Engineer: The target is a secoisolariciresinol dehydrogenase-like protein from Gossypium.

Target sequence: MCVVGIPGDNEVRVTHAAKDFKRVFDVNVLGGFLGAKYAARVMVLFKKGCILFTASLASKISIGLPHAHKASKHAVAGLTKSLSVELGEHGIRVNCISPNGIVTPTFQKVIGNFDKKKGEEMFAVSAVLKGTVLDPEDFAHAALNLASDEAKFISGVNLPVDGAYSVSNQSWKMGFAALSE

Starting minibinder: MKIDFSKANKETIEDEDFKKLAKQAGKSPEEALKALMFNVTFSPVLDKGTKESLEARKEFFEFFKEKTKEYL

This is the structural model for those sequences.
């Protein structure tokens, strides 16, 4: 929830967050593992297939998200590596995708119902890759590529779909810009 | 031969640990499975070389596009 002082707001502070930590891991990590477990039972019989986890940019860097969410996405990247090694014996590939923020109807509802264009402008200001905005089609293209025969030797990868955001740090640039203000 | 995941889906919703996490989320196991399918997706290898594979690739793409709008 986005209103200060409501239980959701306090759940991002380490001094207050407790209950949601386990629930987030149960959903994101245990849930993902259980899905992979039962799919693997089928894929092993056919000696082919691929598993794709949805991670997050939070699996690579710490951004302004709850601690449990960020930790769970690192665990998803860890599951990707672990399962890729085991299931590779059966010709099964396992990867995850780590997108940056995407302005979707769900995202708009969660953050406060700002219009899509304004949300995209906000992401464009922070972007490393200029001239385009991340959208659902970009995530879908990345997923399709990893599931295709053209990716036959790509396994165990945490693929960022973030226009190089996670390999950058703009704090120096922001610090020097503040001196010029 | 096309891989059929319907049995895997059934086994997932019948798993006792999965039922517990669905209940924690206030969802039926079937509703929780829909949400899970964004977090982890299973696919046959999607070839480019046949008419059937082109249709499967389009379905896969649309699936991810829609789930991104819903869950991301």
């Amino acid at each position: 929830m986005c209103v200060v002082g409501i239980p959701g707001d306090n759940e991002v502070r380490v001094t207050h967050a407790a209950k949601d930590f386990k629930r987030v891991f149960d959903v994101n990590v245990l849930g993902g593992f259980l899905g992979a477990k039962y799919a693997a039972r089928v894929m092993v019989l056919f000696k082919k297939g691929c598993i794709l986890f949805t991670a997050s940019l939070a699996s690579k860097i710490s951004i302004g998200l709850p601690h449990a969410h960020k930790a769970s996405k690192h665990a998803v990247a860890g599951l990707t590596k672990s399962l890729s090694v085991e299931l590779g014996e059966h010709g099964i590939r396992v990867n995850c995708i780590s997108p940056n923020g995407i302005v979707t109807p769900t995202f708009q509802k969660v953050i406060g119902n700002f219009d899509k264009k304004k949300g995209e402008e906000m992401f464009a200001v922070s972007a490393v890759l200029k001239g385009t905005v991340l959208d659902p089609e970009d995530f879908a293209h990345a997923a399709l590529n990893l599931a295709s025969d053209e990716a036959k030797f790509i396994s165990g990868v945490n693929l960022p779909v973030d226009g190089a955001y996670s390999v950058s740090n703009q704090s120096w640039k922001m610090g020097f810009a503040a001196l010029s203000e | 031969m096309k891989i059929d995941f319907s049995k895997a889906n059934k086994e997932t919703i019948e798993d006792e640990d999965f039922k517990k996490l669905a209940k924690q989320a206030g969802k039926s196991p079937e509703e929780a499975l829909k949400a899970l399918m964004f977090n982890v997706t299973f696919s046959p290898v999607l070839d480019k070389g046949t008419k059937e594979s082109l249709e499967a690739r389009k379905e896969f793409f649309e699936f991810f596009k829609e789930k991104t709008k819903e869950y991301l």

Analyst: All structures and binding effects here are computed predictions, not measurements.

Engineer: What does the first trial, binder alanine 25 to glutamate, do?

Analyst: Predicted binding is stronger, and this design becomes the template. Alanine has no lasting target contact, whereas glutamate lies against target Arg23 and Val27 and forms a salt bridge with the arginine. Greater reach and complementary charge probably both help.

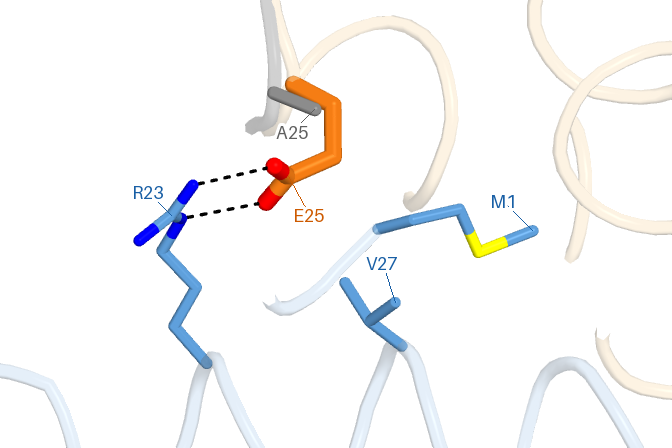
Alanine 25 (gray) to glutamate (orange), with target Met1, Arg23 and Val27 in blue. Throughout, dashed lines are the polar contacts of just the one model drawn; some don't hold up in repeat predictions, and the text doesn't count them.

Engineer: And isoleucine 3 to proline?

Analyst: The replacement is computed to be favorable and is kept. This loop position retains target Phe46 and trades Lys48 for Val42 and Met43. Proline's rigid ring may settle the loop against that hydrophobic patch.

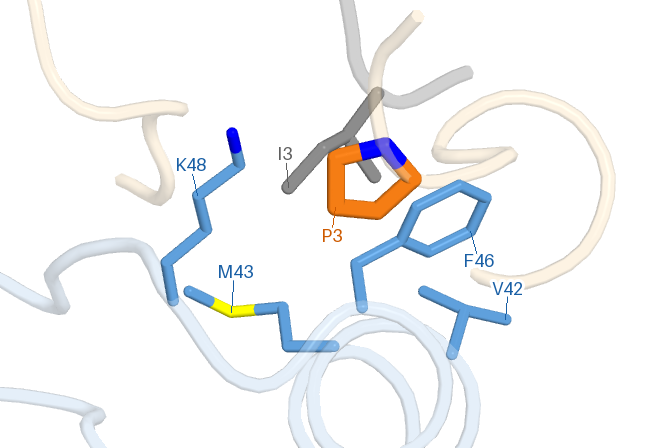
Isoleucine 3 to proline, beside target Val42, Met43, Phe46 and Lys48.

Engineer: Phenylalanine 5 to glutamine, asparagine 39 to arginine and lysine 69 to histidine?

Analyst: Together they are predicted to be neutral, so the template stands. Gln5 gives up target Val42 and Met43, and His69 exchanges target Thr106 and Pro136 for Pro105. Arg39 preserves the backbone hydrogen bond to target Thr54. New packing elsewhere may offset the losses.

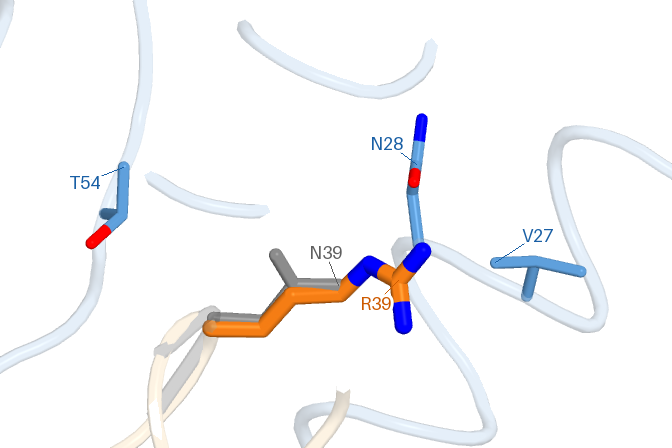
Asparagine 39 to arginine, near target Val27, Asn28 and Thr54.

Engineer: What about asparagine 39 to leucine alone?

Analyst: Computed binding goes down sharply. The backbone bond to target Thr54 disappears, and leucine meets target Val3 and Gly32 instead. Since asparagine and arginine both allow that bond, a hydrophobic side chain may pull this segment out of position.

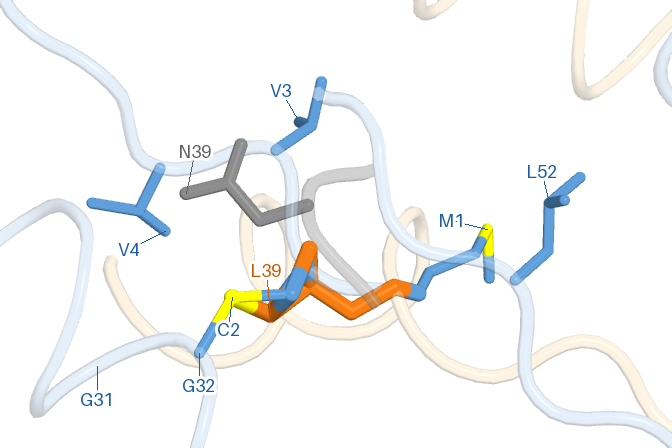
Asparagine 39 to leucine, with the old binder overlaid on the new pose, near target Val3 and Gly32.

Engineer: Phenylalanine 64 to methionine?

Analyst: Predicted binding is essentially unchanged, and the template stays. Both side chains cover target Phe139, Ala140 and Ala143, suggesting that this nonpolar patch does not require an aromatic ring.

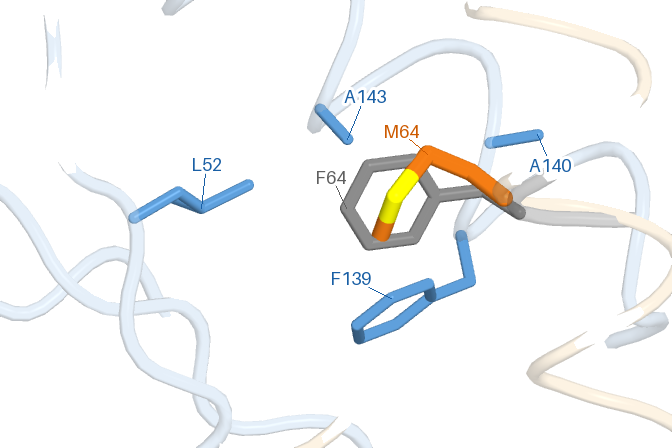
Phenylalanine 64 to methionine, beside target Phe139, Ala140 and Ala143.

Engineer: Leucine 21 to glutamine, glutamate 25 to leucine and serine 43 to alanine?

Analyst: That design is a much poorer predicted binder. Leu25 loses the salt bridge to target Arg23, while Gln21 trades packing against target Asp26 and Val27 for a hydrogen bond to Asp26's backbone. Either could be costly. Ala43 keeps its backbone pairing with target Cys50.

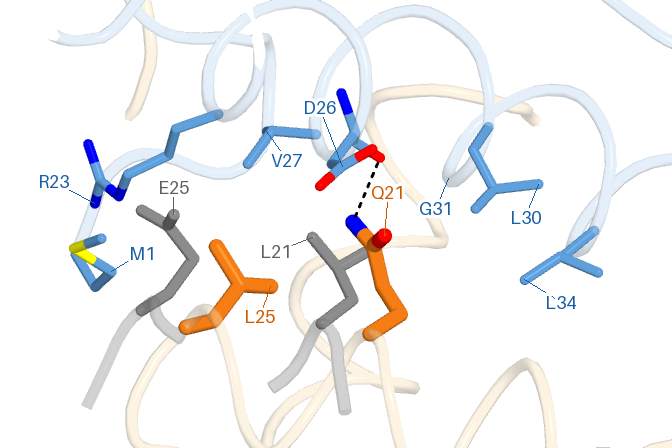
Leucine 21 to glutamine and glutamate 25 to leucine, near target Arg23, Asp26 and Val27.

Engineer: How about methionine 1 to glutamate, threonine 12 to isoleucine and serine 43 to threonine?

Analyst: Computed binding goes up, and all three enter the template. Ile12 rests against target Tyr38, which threonine only grazes. Thr43 still pairs with target Cys50, and its branched side chain generally suits strands. Glu1, like methionine, just brushes target Phe46. No replacement can be credited individually.

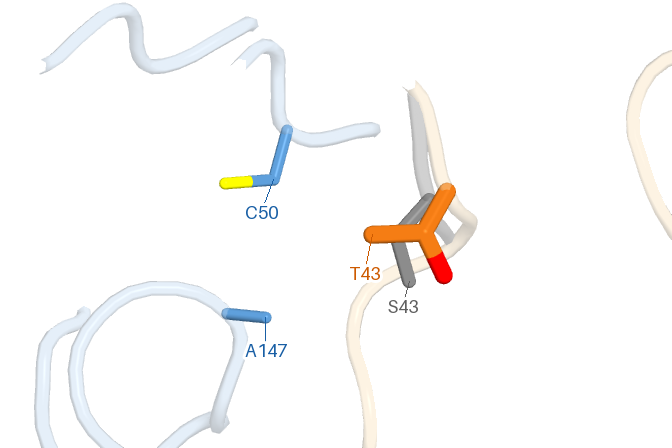
Serine 43 to threonine, beside target Cys50 and Ala147.

Engineer: Leucine 36 to tryptophan, phenylalanine 42 to histidine and phenylalanine 64 to tyrosine?

Analyst: The set is predicted to be strongly deleterious. His42 loses the packing against target Gly35 and Ala39, Trp36 shifts from target Gly31 to Val27, and Tyr64 keeps the same partners. Polar histidine may suit its nonpolar site poorly, though its effect is not isolated.

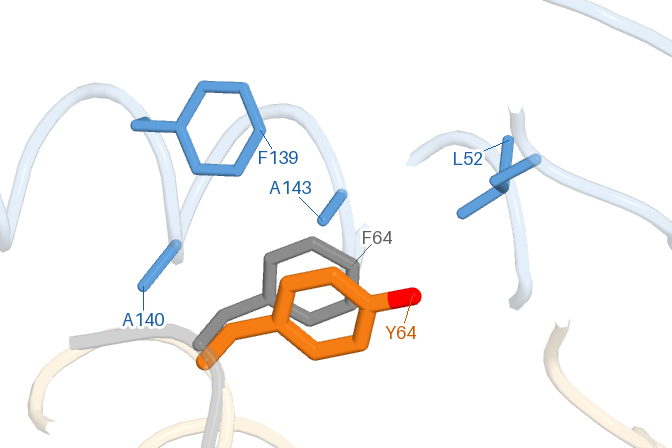
Phenylalanine 64 to tyrosine, with target Leu52, Phe139, Ala140 and Ala143.

Engineer: Threonine 68 to alanine?

Analyst: Computed binding holds about level, so threonine stays. Alanine still reaches target Pro136, suggesting that the hydroxyl is dispensable, although binder Lys69 loses its backbone hydrogen bond to target Thr106.

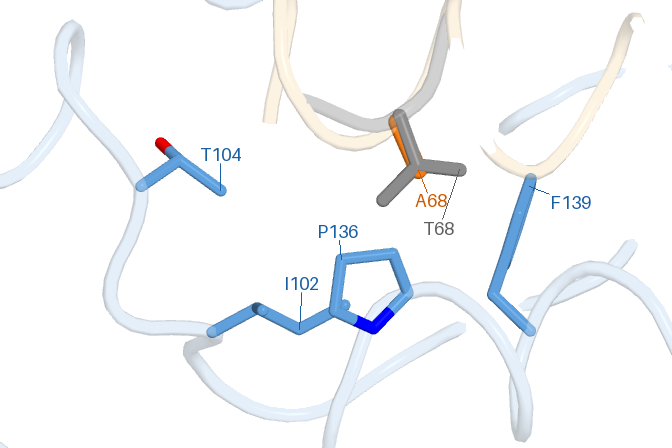
Threonine 68 to alanine, near target Pro136 and Phe139.

Engineer: Phenylalanine 18 to histidine, with phenylalanines 38 and 42 to leucine?

Analyst: Predicted binding is far weaker. His18 only skims target Leu34, Leu38 loses packing against target Thr54 and Phe139, and Leu42 keeps target Ala39 but not Gly35. Thinner packing across these sites is a likely cause.

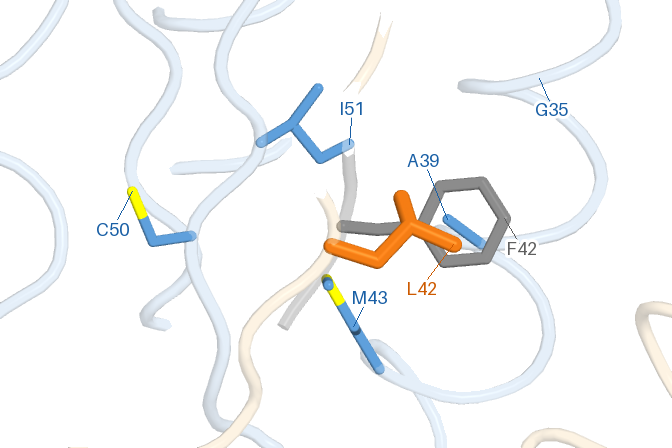
Phenylalanine 42 to leucine, beside target Gly35, Ala39 and Met43.

Engineer: Phenylalanine 18 to valine, threonine 41 to leucine and phenylalanine 61 to glutamine?

Analyst: This trial is computed to be highly unfavorable. Val18 retains target Leu34, but Leu41 loses the backbone pairing with target Leu52. Gln61 hydrogen-bonds to target His141 while leaving Glu137 and Ala140. The new bond apparently cannot make up for the lost pairing and packing.

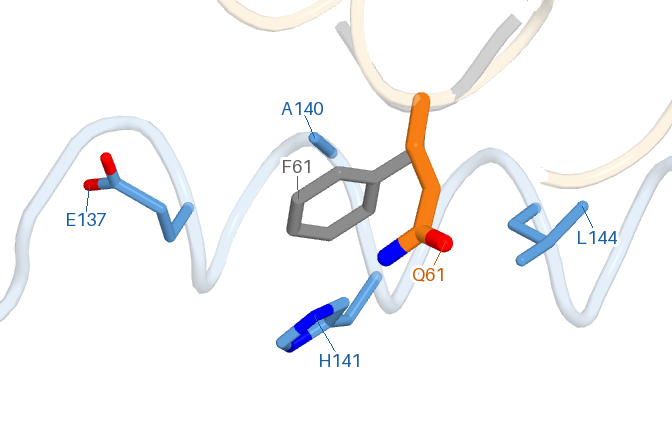
Phenylalanine 61 to glutamine, with target Glu137, Ala140, His141 and Leu144.

Engineer: What does leucine 36 to serine do?

Analyst: It is predicted to be neutral and is not kept. Serine gives up leucine's contact with target Gly31, which therefore seems to contribute little.

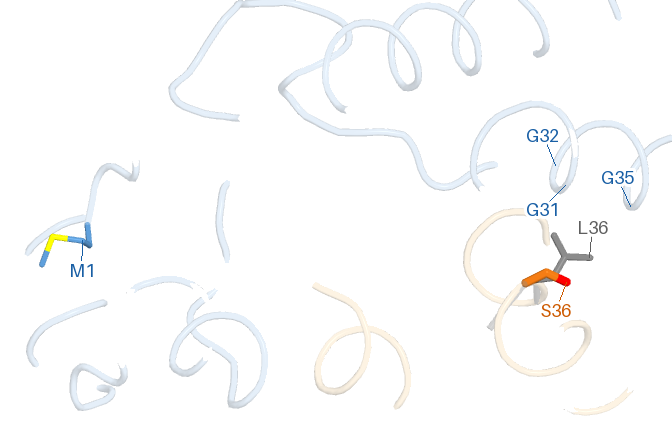
Leucine 36 to serine, near target Gly31, Gly32 and Gly35.

Engineer: Alanine 8 to threonine, isoleucine 12 to alanine and phenylalanine 42 to tyrosine?

Analyst: Computed binding goes down steeply. Thr8 and Ala12 both retain target Tyr38, but Thr8 loses target Val42. Tyr42 keeps target Ala39 and swaps Gly35 for Met43. Its hydroxyl may fit this nonpolar surface badly, but the other replacements could matter too.

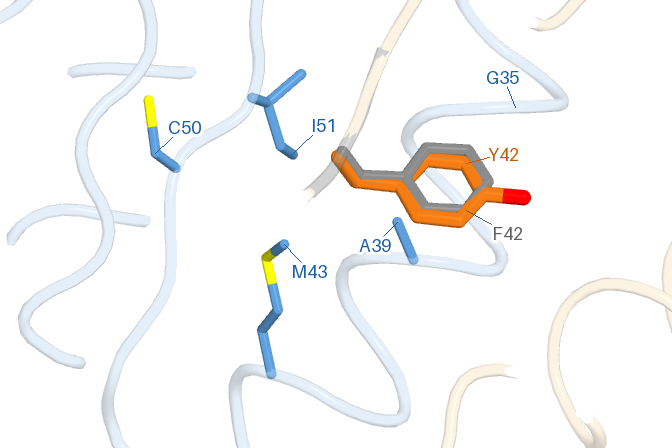
Phenylalanine 42 to tyrosine, beside target Gly35, Ala39 and Met43.

Engineer: Asparagine 9 to lysine, phenylalanine 64 to methionine and threonine 68 to alanine?

Analyst: The result is a better predicted binder and becomes the template. Met64 keeps phenylalanine's partners, Ala68 adds target Phe139, and position 9 has no stable contact before or after. The replacements at 64 and 68 are each predicted neutral alone, and the contacts do not clearly explain the gain.

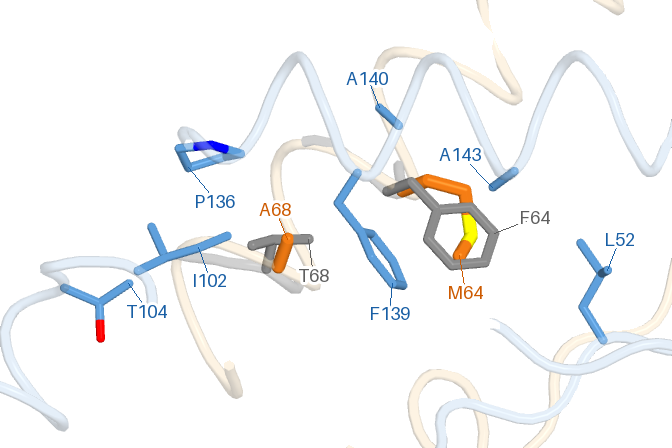
Phenylalanine 64 to methionine and threonine 68 to alanine, near target Pro136, Phe139 and Ala143.

Engineer: Alanine 8 to serine, isoleucine 12 to valine and phenylalanine 38 to valine?

Analyst: Predicted binding is much weaker. Ser8 hydrogen-bonds to the backbone of target Tyr38 but leaves Val42. Val12 loses target Gly35, and Val38 keeps only its backbone bond to target Thr54. The lost packing probably outweighs the added bond.

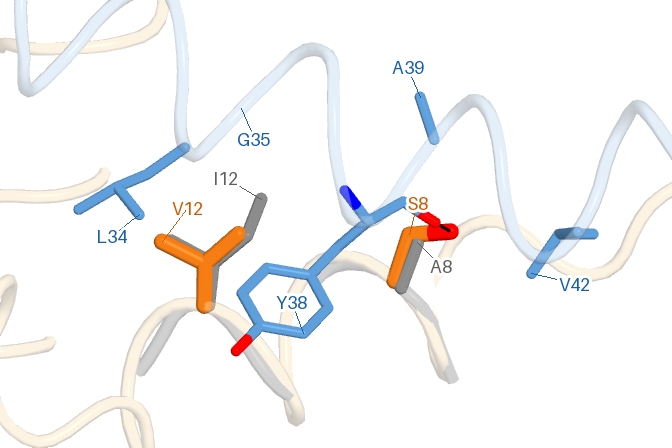
Alanine 8 to serine and isoleucine 12 to valine, with target Gly35, Tyr38 and Val42.

Engineer: Aspartate 17 to phenylalanine, valine 40 to alanine and glutamate 70 to aspartate?

Analyst: They are computed to be unfavorable. Ala40 retains target Gly32 and Phe53 but loses Gly35 and Ala36, possibly leaving a gap. Position 17 remains peripheral, and Asp70 gains a backbone hydrogen bond to target Thr106.

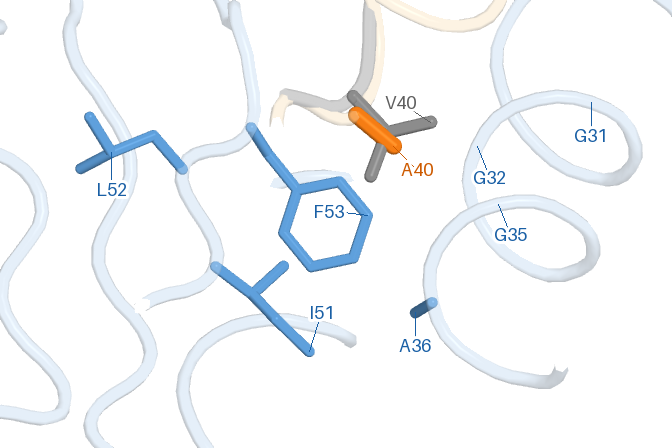
Valine 40 to alanine, among target Gly32, Gly35, Ala36 and Phe53.

Engineer: Glutamine 24 to arginine, phenylalanine 38 to leucine and leucine 46 to proline?

Analyst: This makes a far poorer predicted binder. Arg24 forms a salt bridge with target Asp26 but approaches the target's positive Lys22 and Arg23. Leu38 again sheds the ring's packing. Pro46, lacking an amide hydrogen, loses the backbone bond to target Ala147. Each could contribute.

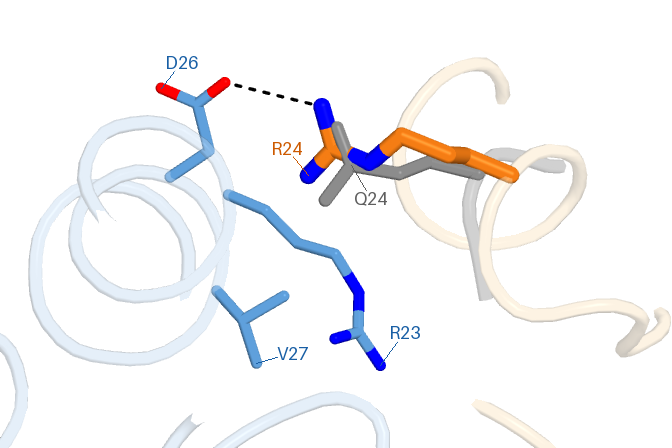
Glutamine 24 to arginine, near target Arg23, Asp26 and Val27.

Engineer: Glutamate 1 to glycine, proline 3 to alanine and phenylalanine 18 to tyrosine?

Analyst: The combination is predicted to be deleterious. Gly1 leaves target Phe46, and Ala3 loses target Val42, Met43 and Phe46, while position 18 still just brushes target Leu34. Release of the binder's N-terminal loop is a plausible reason.

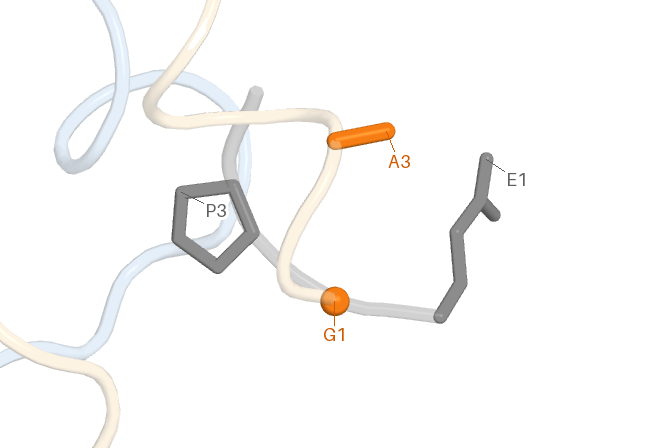
Proline 3 to alanine and glutamate 1 to glycine, with the old binder overlaid on the new pose.

Engineer: Which design is best overall?

Analyst: The template carrying Glu1, Pro3, Lys9, Ile12, Glu25, Thr43, Met64 and Ala68. It is a far better predicted binder than the start, with a confidently modelled interface.

Final sequence: EKPDFSKAKKEIIEDEDFKKLAKQEGKSPEEALKALMFNVTFTPVLDKGTKESLEARKEFFEFMKEKAKEYL

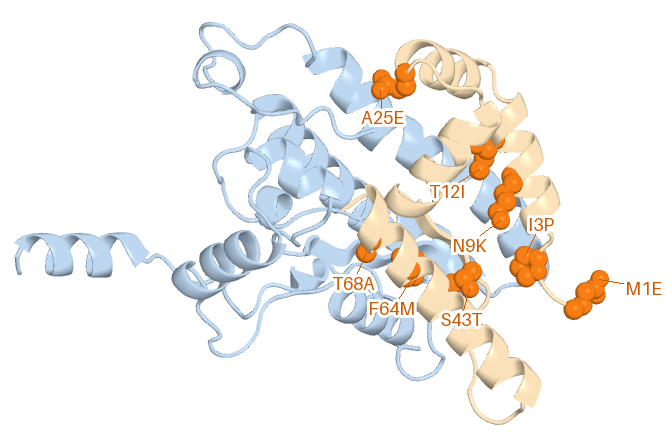
The final complex, with the target pale blue, the binder pale orange and side chains that differ from the start as orange spheres.

Engineer: So what does this target want from a binder?

Analyst: The predictions favor backbone pairing from binder positions 39, 41, 43 and 46 to target Thr54, Leu52, Cys50 and Ala147, with hydrophobic packing from binder Phe38, Val40 and Phe42. Alongside, binder Phe60, Phe61 and either phenylalanine or methionine at 64 cover the target helix around Ala140 and Ala143. The clearest individual gains are glutamate at 25, facing target Arg23, and proline at 3, against target Val42, Met43 and Phe46. Nonpolar residues at 8 and 12 appear to suit the area around target Tyr38, while positions 36 and 68 tolerate smaller side chains.

The predictions disfavor leucine at 39. On the less certain evidence of combined replacements, they also argue against shrinking 38 or 40, replacing the phenylalanine at 42, and breaking the backbone bonds at 41 or 46.